What a nanobody needs to hold a GspF domain

The surface in question is a shallow patch where greasy side chains sit among acidic ones, formed by helices and the loops between them. It belongs to a type II secretion system GspF domain-containing protein from Lentilactobacillus, and the sequence used here may be only one domain of it. The binder is a nanobody, a single antibody domain that reaches its target with three loops, CDR1 to CDR3. Both chains are numbered sequentially from their first residue.

Target: MATQAEFFNTLANLLKSGFSLTAALKFMAETDNHLKKGVVQIMKSLETGSDFSRAVRPLIDTQAYYQLMIAETHGSLKMFYGS
Starting nanobody: EVQLVESGGGLVQPGGSLRLSCAASGRTFSDYNMAWFRQAPGQEREFVAGIRAIGGTPLYADSVRGRFTNSRDNSKNTLYLQMNSLRAEDTAVYYCAALSLFLGSRIRNPGYSDYWGQGTLVTVSS

Structure prediction before any mutation:
Amino acid sequence: MATQAEFFNTLANLLKSGFSLTAALKFMAETDNHLKKGVVQIMKSLETGSDFSRAVRPLIDTQAYYQLMIAETHGSLKMFYGS
Amino acid sequence: EVQLVESGGGLVQPGGSLRLSCAASGRTFSDYNMAWFRQAPGQEREFVAGIRAIGGTPLYADSVRGRFTNSRDNSKNTLYLQMNSLRAEDTAVYYCAALSLFLGSRIRNPGYSDYWGQGTLVTVSS
Repeated sequence: MATQAEFFNTLANLLKSGFSLTAALKFMAETDNHLKKGVVQIMKSLETGSDFSRAVRPLIDTQAYYQLMIAETHGSLKMFYGS
Repeated sequence: EVQLVESGGGLVQPGGSLRLSCAASGRTFSDYNMAWFRQAPGQEREFVAGIRAIGGTPLYADSVRGRFTNSRDNSKNTLYLQMNSLRAEDTAVYYCAALSLFLGSRIRNPGYSDYWGQGTLVTVSS
């Protein structure tokens, strides 16, 4: 999916550029593009204590969701979104 | 890598107060959900209080709600625990722990924390 791939690529690029994870998400939430509304919702979800997989659920397909849930259980989140 | 150092423990009478600090060094403190756990002799570590990386919402074990206040200052890389109305049952080694931003639902489970301090002893005794 274009939106799903663009989200993870943008996040990965910001992390490679030296952003902290929180700073990267905040930057994306403040950037006026088609990702903004989705990232604002992700940050609200994280604020209330959701795991990352549930927070990003609206932007990802079911297969990606289950892969993230498995990675969260085994501590392998970097492998999933580090392109 | 994050290093955590607790301070502020000591001996206090029942009903007294103590303020614990947890100083973090290393990588960005702002990317971690932070928690306090405690361990009395012969017991497993138990959750005391947490505070999330995003939004800073504090949460508490039922046994300390209304008596303890958890807070964080990201500009100083420091986590605080204000402990009021202390009781003998609060006697324990208190540990500061850091948990990935991604695992916020796990904040109460010590098995998911990535980094731990060495602990600070709190003794509540007459």

In the starting model, CDR1 sits by the target's S20, L21 and T22, with the binder's D31 hydrogen-bonding to L21 and T22. CDR2 lies over L46, E47, T48 and G49. CDR3 does the most: F102 rests among L21, F52, L77 and Y81, while S105 and R106 meet D51. All the structures, and every gain or loss in binding, come from computation; nothing here was measured.

The first variant was L103R/S113Y. L103 had packed against the target's E72, while S113 had no steady contact. The pair was predicted to boost binding, and both substitutions were carried forward. R103 still lay against E72 and its side chain now hydrogen-bonded to that residue's backbone; Y113 touched nothing steadily. A positive charge probably suits the acidic E72 better than a greasy leucine, though the pair was not tested apart.

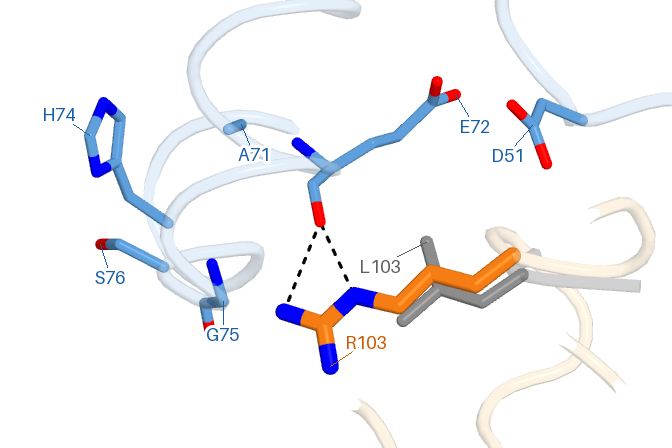
Close-up of L103R, with the old side chain in gray, the new one in orange and target residues including D51, E72 and G75 in blue. The close-ups each come from a single predicted structure, whose polar contacts are dashed; some don't hold up in repeat predictions, and the text doesn't count them.

Next came R52E/F102I/S105N. R52 had packed on T48 and G49. F102 had sat among L21, F52, E72, L77, F80 and Y81, its backbone paired with that of F52. S105 had bonded to G49 through its backbone, and to D51 through both backbone and side chain. Computed binding went down sharply, and the running best stood. The model gave no trustworthy placement, so the new contacts are unknown. E52 may have been repelled by nearby E47, but three substitutions together leave the blame unassigned.

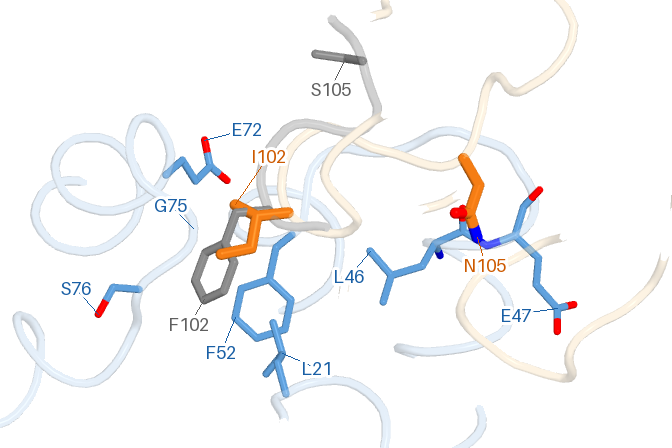
Close-up of F102I and S105N, with target residues including F52, E72 and G75.

R27I/T57H/G111R changed three residues that had no steady contact with the target. This variant was predicted to be helpful, and all three substitutions joined the running best. H57 now packed on E47, while I27 and R111 still touched nothing steadily. Elsewhere, R103 gained a hydrogen bond to the backbone of G75, and R106 one to T73. Histidine's larger, polar side chain plausibly suits E47, but its share of the gain was not isolated.

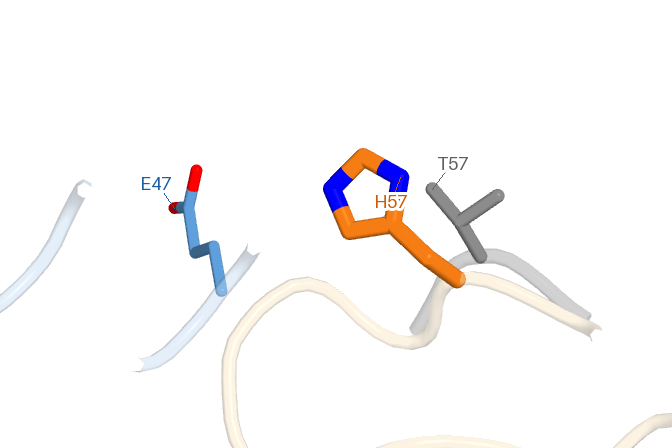
Close-up of T57H beside the target's E47.

I54Y/S105K/R106Y touched both CDR2 and CDR3. I54 had packed on M43, L46 and E47; S105 had held G49 and D51; R106 had formed a salt bridge with D51 and a hydrogen bond to T73. The variant was predicted to be severely harmful and was dropped. With no reliable pose, the new contacts can't be read. Y106 could not keep a salt bridge, which may be part of the loss.

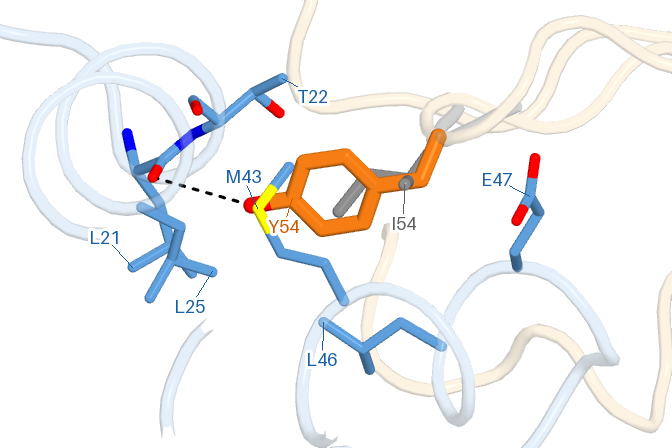
Close-up of I54Y, with target residues including M43, L46 and E47.

In R103P/S105N, the first residue had packed on E72 and hydrogen-bonded through its side chain to the backbones of E72 and G75; the second had held G49 and D51. Computed binding fell a long way, so the running best was kept. Again the modelled position was too uncertain to describe. Proline has neither arginine's charge nor its hydrogen-bonding side chain, a likely handicap, though N105 may have contributed.

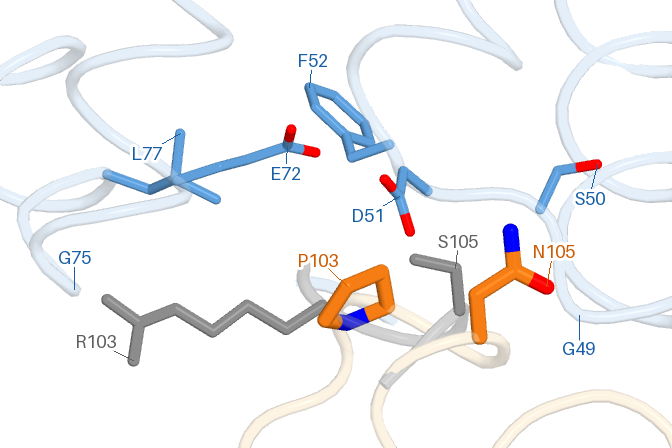
Close-up of R103P and S105N, with target residues including G49, D51 and E72.

R52S/F102Y altered R52, which covered T48 and G49, and F102, deep in its mostly greasy surroundings. A large drop in binding was predicted, and neither substitution was kept. S52 hydrogen-bonded to the backbone of E47 but no longer covered T48 and G49. Y102 kept L21, F52, L77, Y81 and the backbone pairing, yet lost E72 and F80. R103 stopped packing on E72. Tyrosine's polar hydroxyl may be unwelcome among greasy side chains, but the two effects can't be separated.

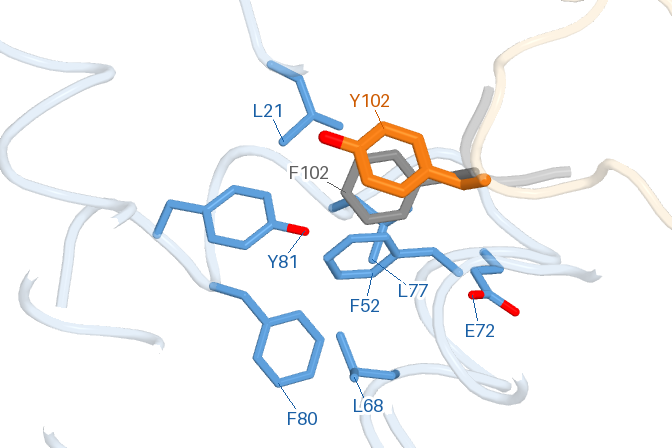
Close-up of F102Y, with target residues including L21, F52, L77 and Y81.

T28M/R103S paired a CDR1 residue that packed on S20 with the arginine that held E72 and G75. The variant was predicted to diminish binding, and the running best remained. M28 reached F19 as well as S20, but S103 only grazed D51 and E72. Serine is short and uncharged, so it probably cannot replace arginine here, although M28 was not tested alone.

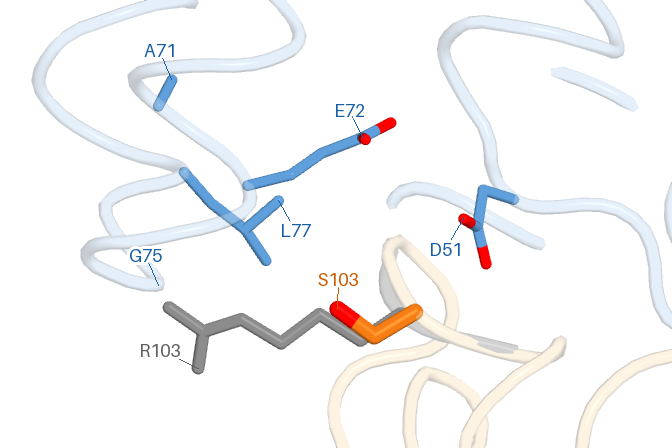
Close-up of R103S, with target residues including D51, E72 and G75.

I54E was a single substitution, at the isoleucine packed on M43, L46 and E47. It was predicted to weaken binding greatly and was not carried forward. No dependable pose came out. The likely reason is charge: a glutamate here would face the target's own E47 and sit beside greasy M43 and L46.

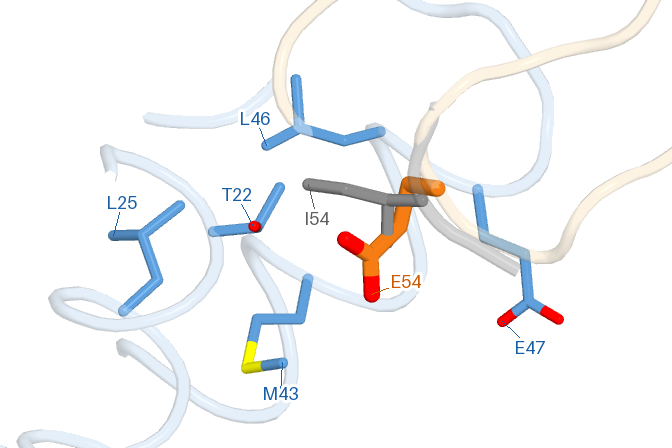
Close-up of I54E, with target residues including M43, L46 and E47.

I54Y/H57Y changed two CDR2 residues, I54 with its three contacts and H57 with its hold on E47. Computed binding went far down, leaving the running best in place. Y54 touched T22, M43 and E47 but lost L46, and Y57 had no steady contact. F102 and R103 both came away from E72. Tyrosine may be too bulky and polar for isoleucine's place, though H57Y could share the blame.

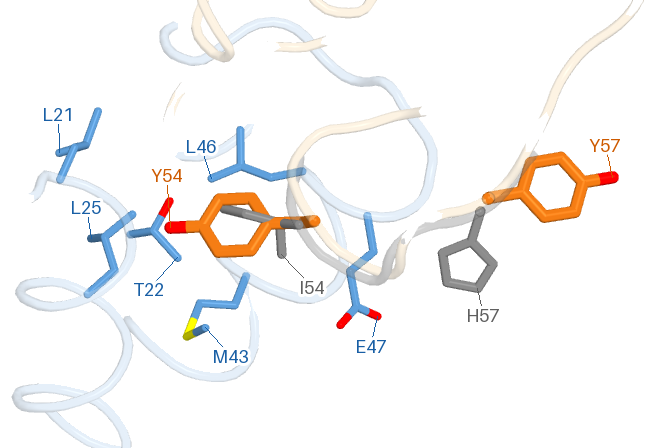
Close-up of I54Y and H57Y, with target residues including T22, M43, L46 and E47.

G55K replaced a glycine that made only slight contact with E47. The substitution was predicted to be harmful, and G55 stayed. K55 did pack on E47, as opposite charges might suggest, while F102 lost its contact with E72. The contacts do not really explain why the balance was unfavorable.

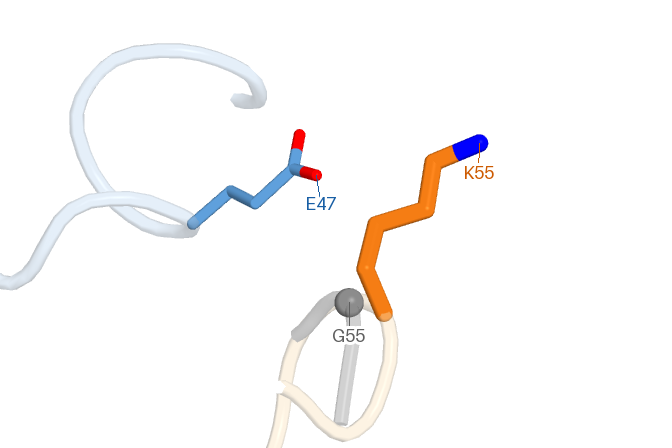
Close-up of G55K beside the target's E47.

L101A/R103L changed a leucine packed on L21 and L46, along with the arginine at E72 and G75. Lower binding was predicted, and the variant was set aside. A101 merely brushed T22. L103 still packed on E72 but had lost both hydrogen bonds. F102 shifted toward L25 and L46 and away from E72 and F80. Alanine is probably too small to cover the greasy patch, but the pair leaves each share unknown.

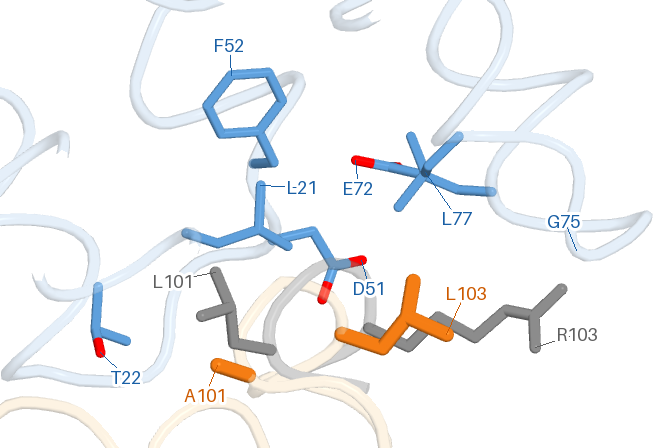
Close-up of R103L and L101A, with target residues including L21, T22 and E72.

I54K/F102V altered two greasy anchors, I54 over M43, L46 and E47, and F102 around F52 and L77. The prediction was a steep loss of binding, and the running best was unchanged. The model could not settle on a pose. Lysine's charge may sit badly beside M43 and L46, even with E47 close by; V102's part is unresolved.

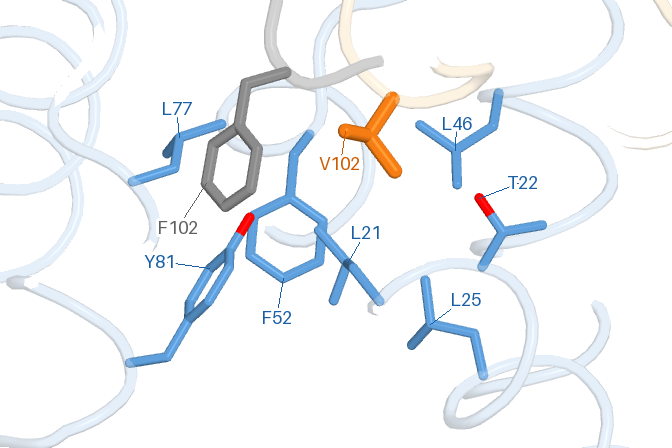
Close-up of F102V, with target residues including L21, F52, L77 and Y81.

T28Q/R52G changed the CDR1 residue on S20 and the CDR2 arginine on T48 and G49. Binding was predicted to decline, so neither was adopted. Q28 still packed on S20, but G52 made no steady contact, and R106 lost its bond to T73. Glycine has no side chain with which to cover T48 and G49, the likelier source of the loss.

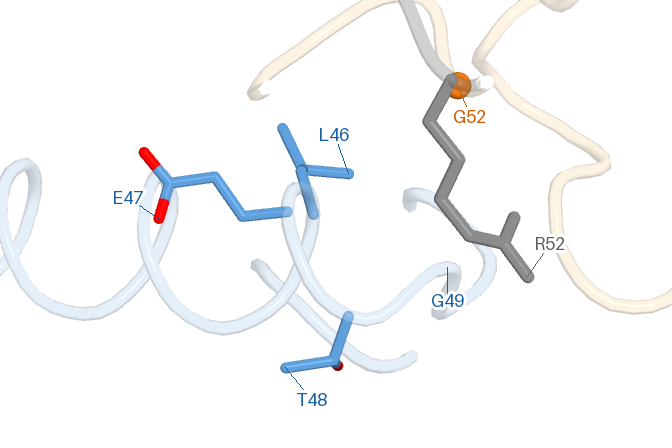
Close-up of R52G, with target residues L46, E47, T48 and G49.

S105D tested one residue alone, the serine bonded to G49 and D51. Computed binding dropped drastically, and S105 was retained. The new arrangement could not be modelled with confidence. Two negative charges, D105 on the binder and D51 on the target, would be expected to repel each other.

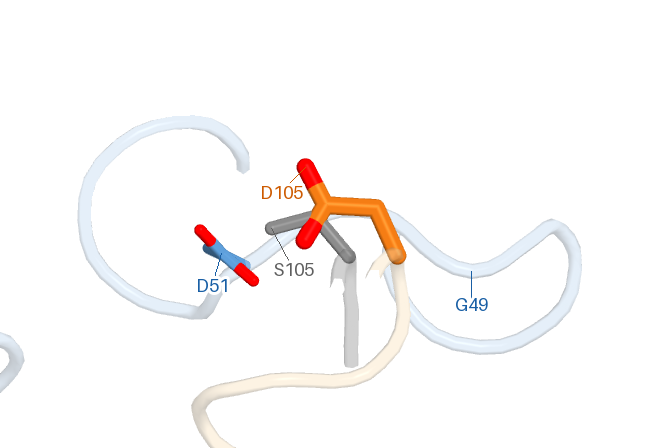
Close-up of S105D, with target residues G49 and D51.

L101V trimmed the leucine that packed on L21 and L46. This was predicted to be harmful, and the leucine stayed. V101 only skimmed L21, L46 and S50. Around it, F102 lost E72, R103 lost its bond to G75 and R106 lost T73. Valine is shorter than leucine, and probably fills the space less well.

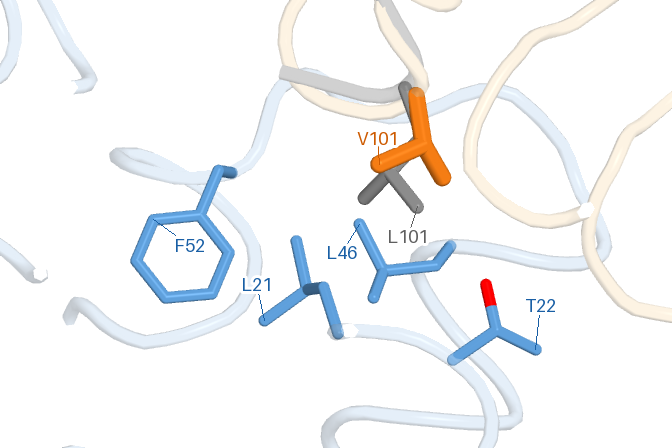
Close-up of L101V, with target residues L21, T22, L46 and F52.

S100L/G104H changed a serine that lightly touched L77 and Y81, and a glycine whose backbone hydrogen-bonded to D51. A severe loss was predicted, and the running best carried on unaltered. No pose was firm enough to interpret. Histidine is much larger than glycine and may not fit so close to D51, but L100 cannot be ruled out as a cause.

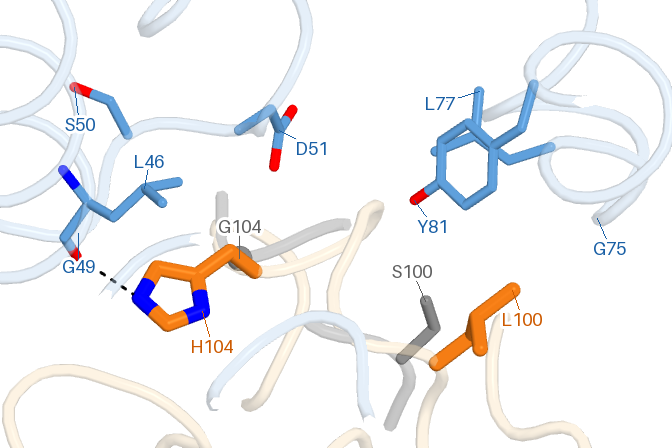
Close-up of G104H and S100L, with target residues including D51, L77 and Y81.

L101W put a large aromatic side chain where leucine had packed on L21 and L46. Computed binding went down, and the substitution was not kept. W101 held both residues and added F52. However, F102 lost L21 and F80, and R103 moved its packing from E72 to G75. Tryptophan's bulk probably displaced its neighbors.

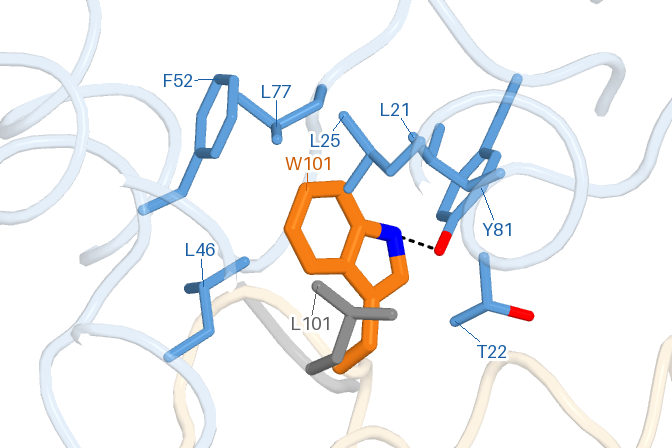
Close-up of L101W, with target residues including L21, L46 and F52.

F102I, tested by itself, replaced the phenylalanine that lay among L21, F52, E72, L77, F80 and Y81. It was predicted to boost binding and became part of the running best. I102 kept its backbone pairing with F52 and packed on F52, E72, G75, S76 and L77. R103 lost its bond to G75, and R106 lost both T73 and its salt bridge with D51. A smaller greasy side chain may simply fit better, but the contacts alone don't account for the gain.

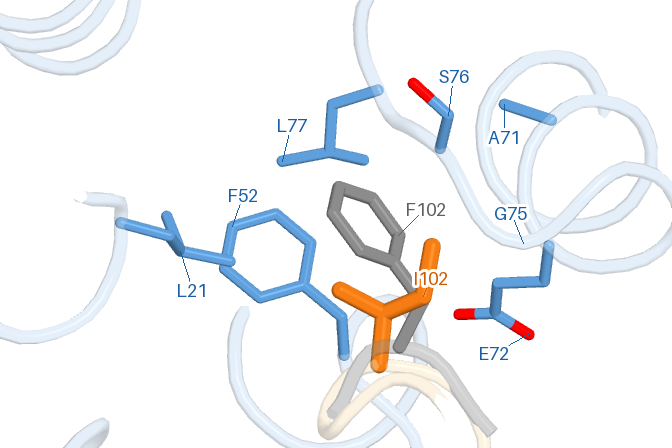
Close-up of F102I, with target residues including F52, E72, G75, S76 and L77.

T28R changed the threonine resting on S20. It was predicted to be harmless, with binding about the same, and T28 was kept. R28 still packed on S20 and its side chain added hydrogen bonds to the backbones of G18 and F19. Why these brought no predicted benefit is not clear from the contacts.

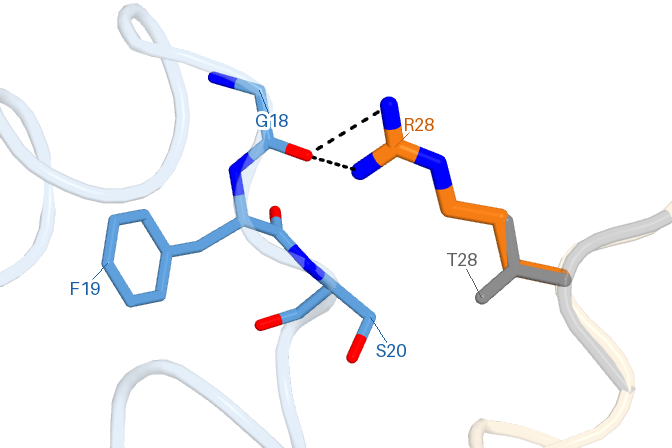
Close-up of T28R, with target residues G18, F19 and S20.

The overall best was therefore the F102I design, which also carries R27I, T57H, L103R, G111R and S113Y. Its binding is predicted to be far better than the starting nanobody's, though its modelled interface is only moderately certain.

Final design: EVQLVESGGGLVQPGGSLRLSCAASGITFSDYNMAWFRQAPGQEREFVAGIRAIGGHPLYADSVRGRFTNSRDNSKNTLYLQMNSLRAEDTAVYYCAALSLIRGSRIRNPRYYDYWGQGTLVTVSS

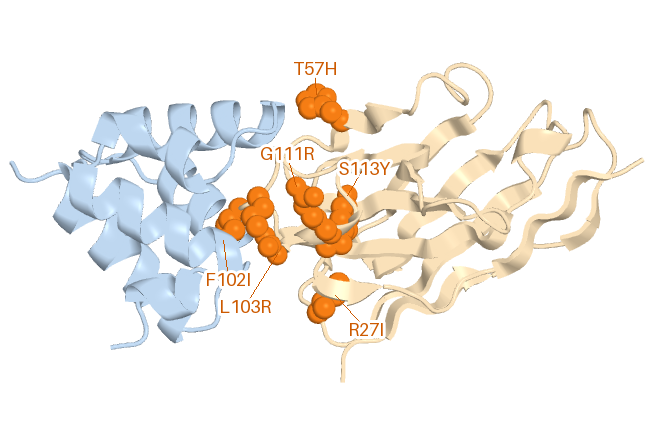
The whole final complex, with the target in pale blue, the binder in pale orange and the side chains that differ from the start as orange spheres.

What does this target want from a binder? The predictions favor medium-sized greasy side chains at two CDR positions above all. Isoleucine at 54 covers M43, L46 and E47; glutamate there was heavily penalized on its own, and tyrosine and lysine fared badly in company. Leucine at 101 suits L21 and L46, with valine too short and tryptophan too large. At 102, isoleucine was favored over phenylalanine beside F52 and L77, while tyrosine and valine appeared only in losing pairs.

Around the acidic residues, the predictions favor arginine at 103, near E72, over proline, serine or leucine, though each of those came with another substitution. Histidine at 57 meets E47 and is a reasonable choice, not a proven one. Arginine at 52 covers T48 and G49, and every variant that replaced it lost ground, always alongside another change. The salt bridge from R106 to D51 looks less essential, since the best design lacks it.

Small residues matter as well. Serine at 105 bonds to G49 and D51, and aspartate there was strongly disfavored. Glycine is the safer choice at 55 and probably at 104. Position 28 seems forgiving, while S30 and D31, which hold T22 and its neighbors, were never varied. Above all, avoid adding negative charge opposite E47 or D51, and don't assume that an extra contact means stronger predicted binding.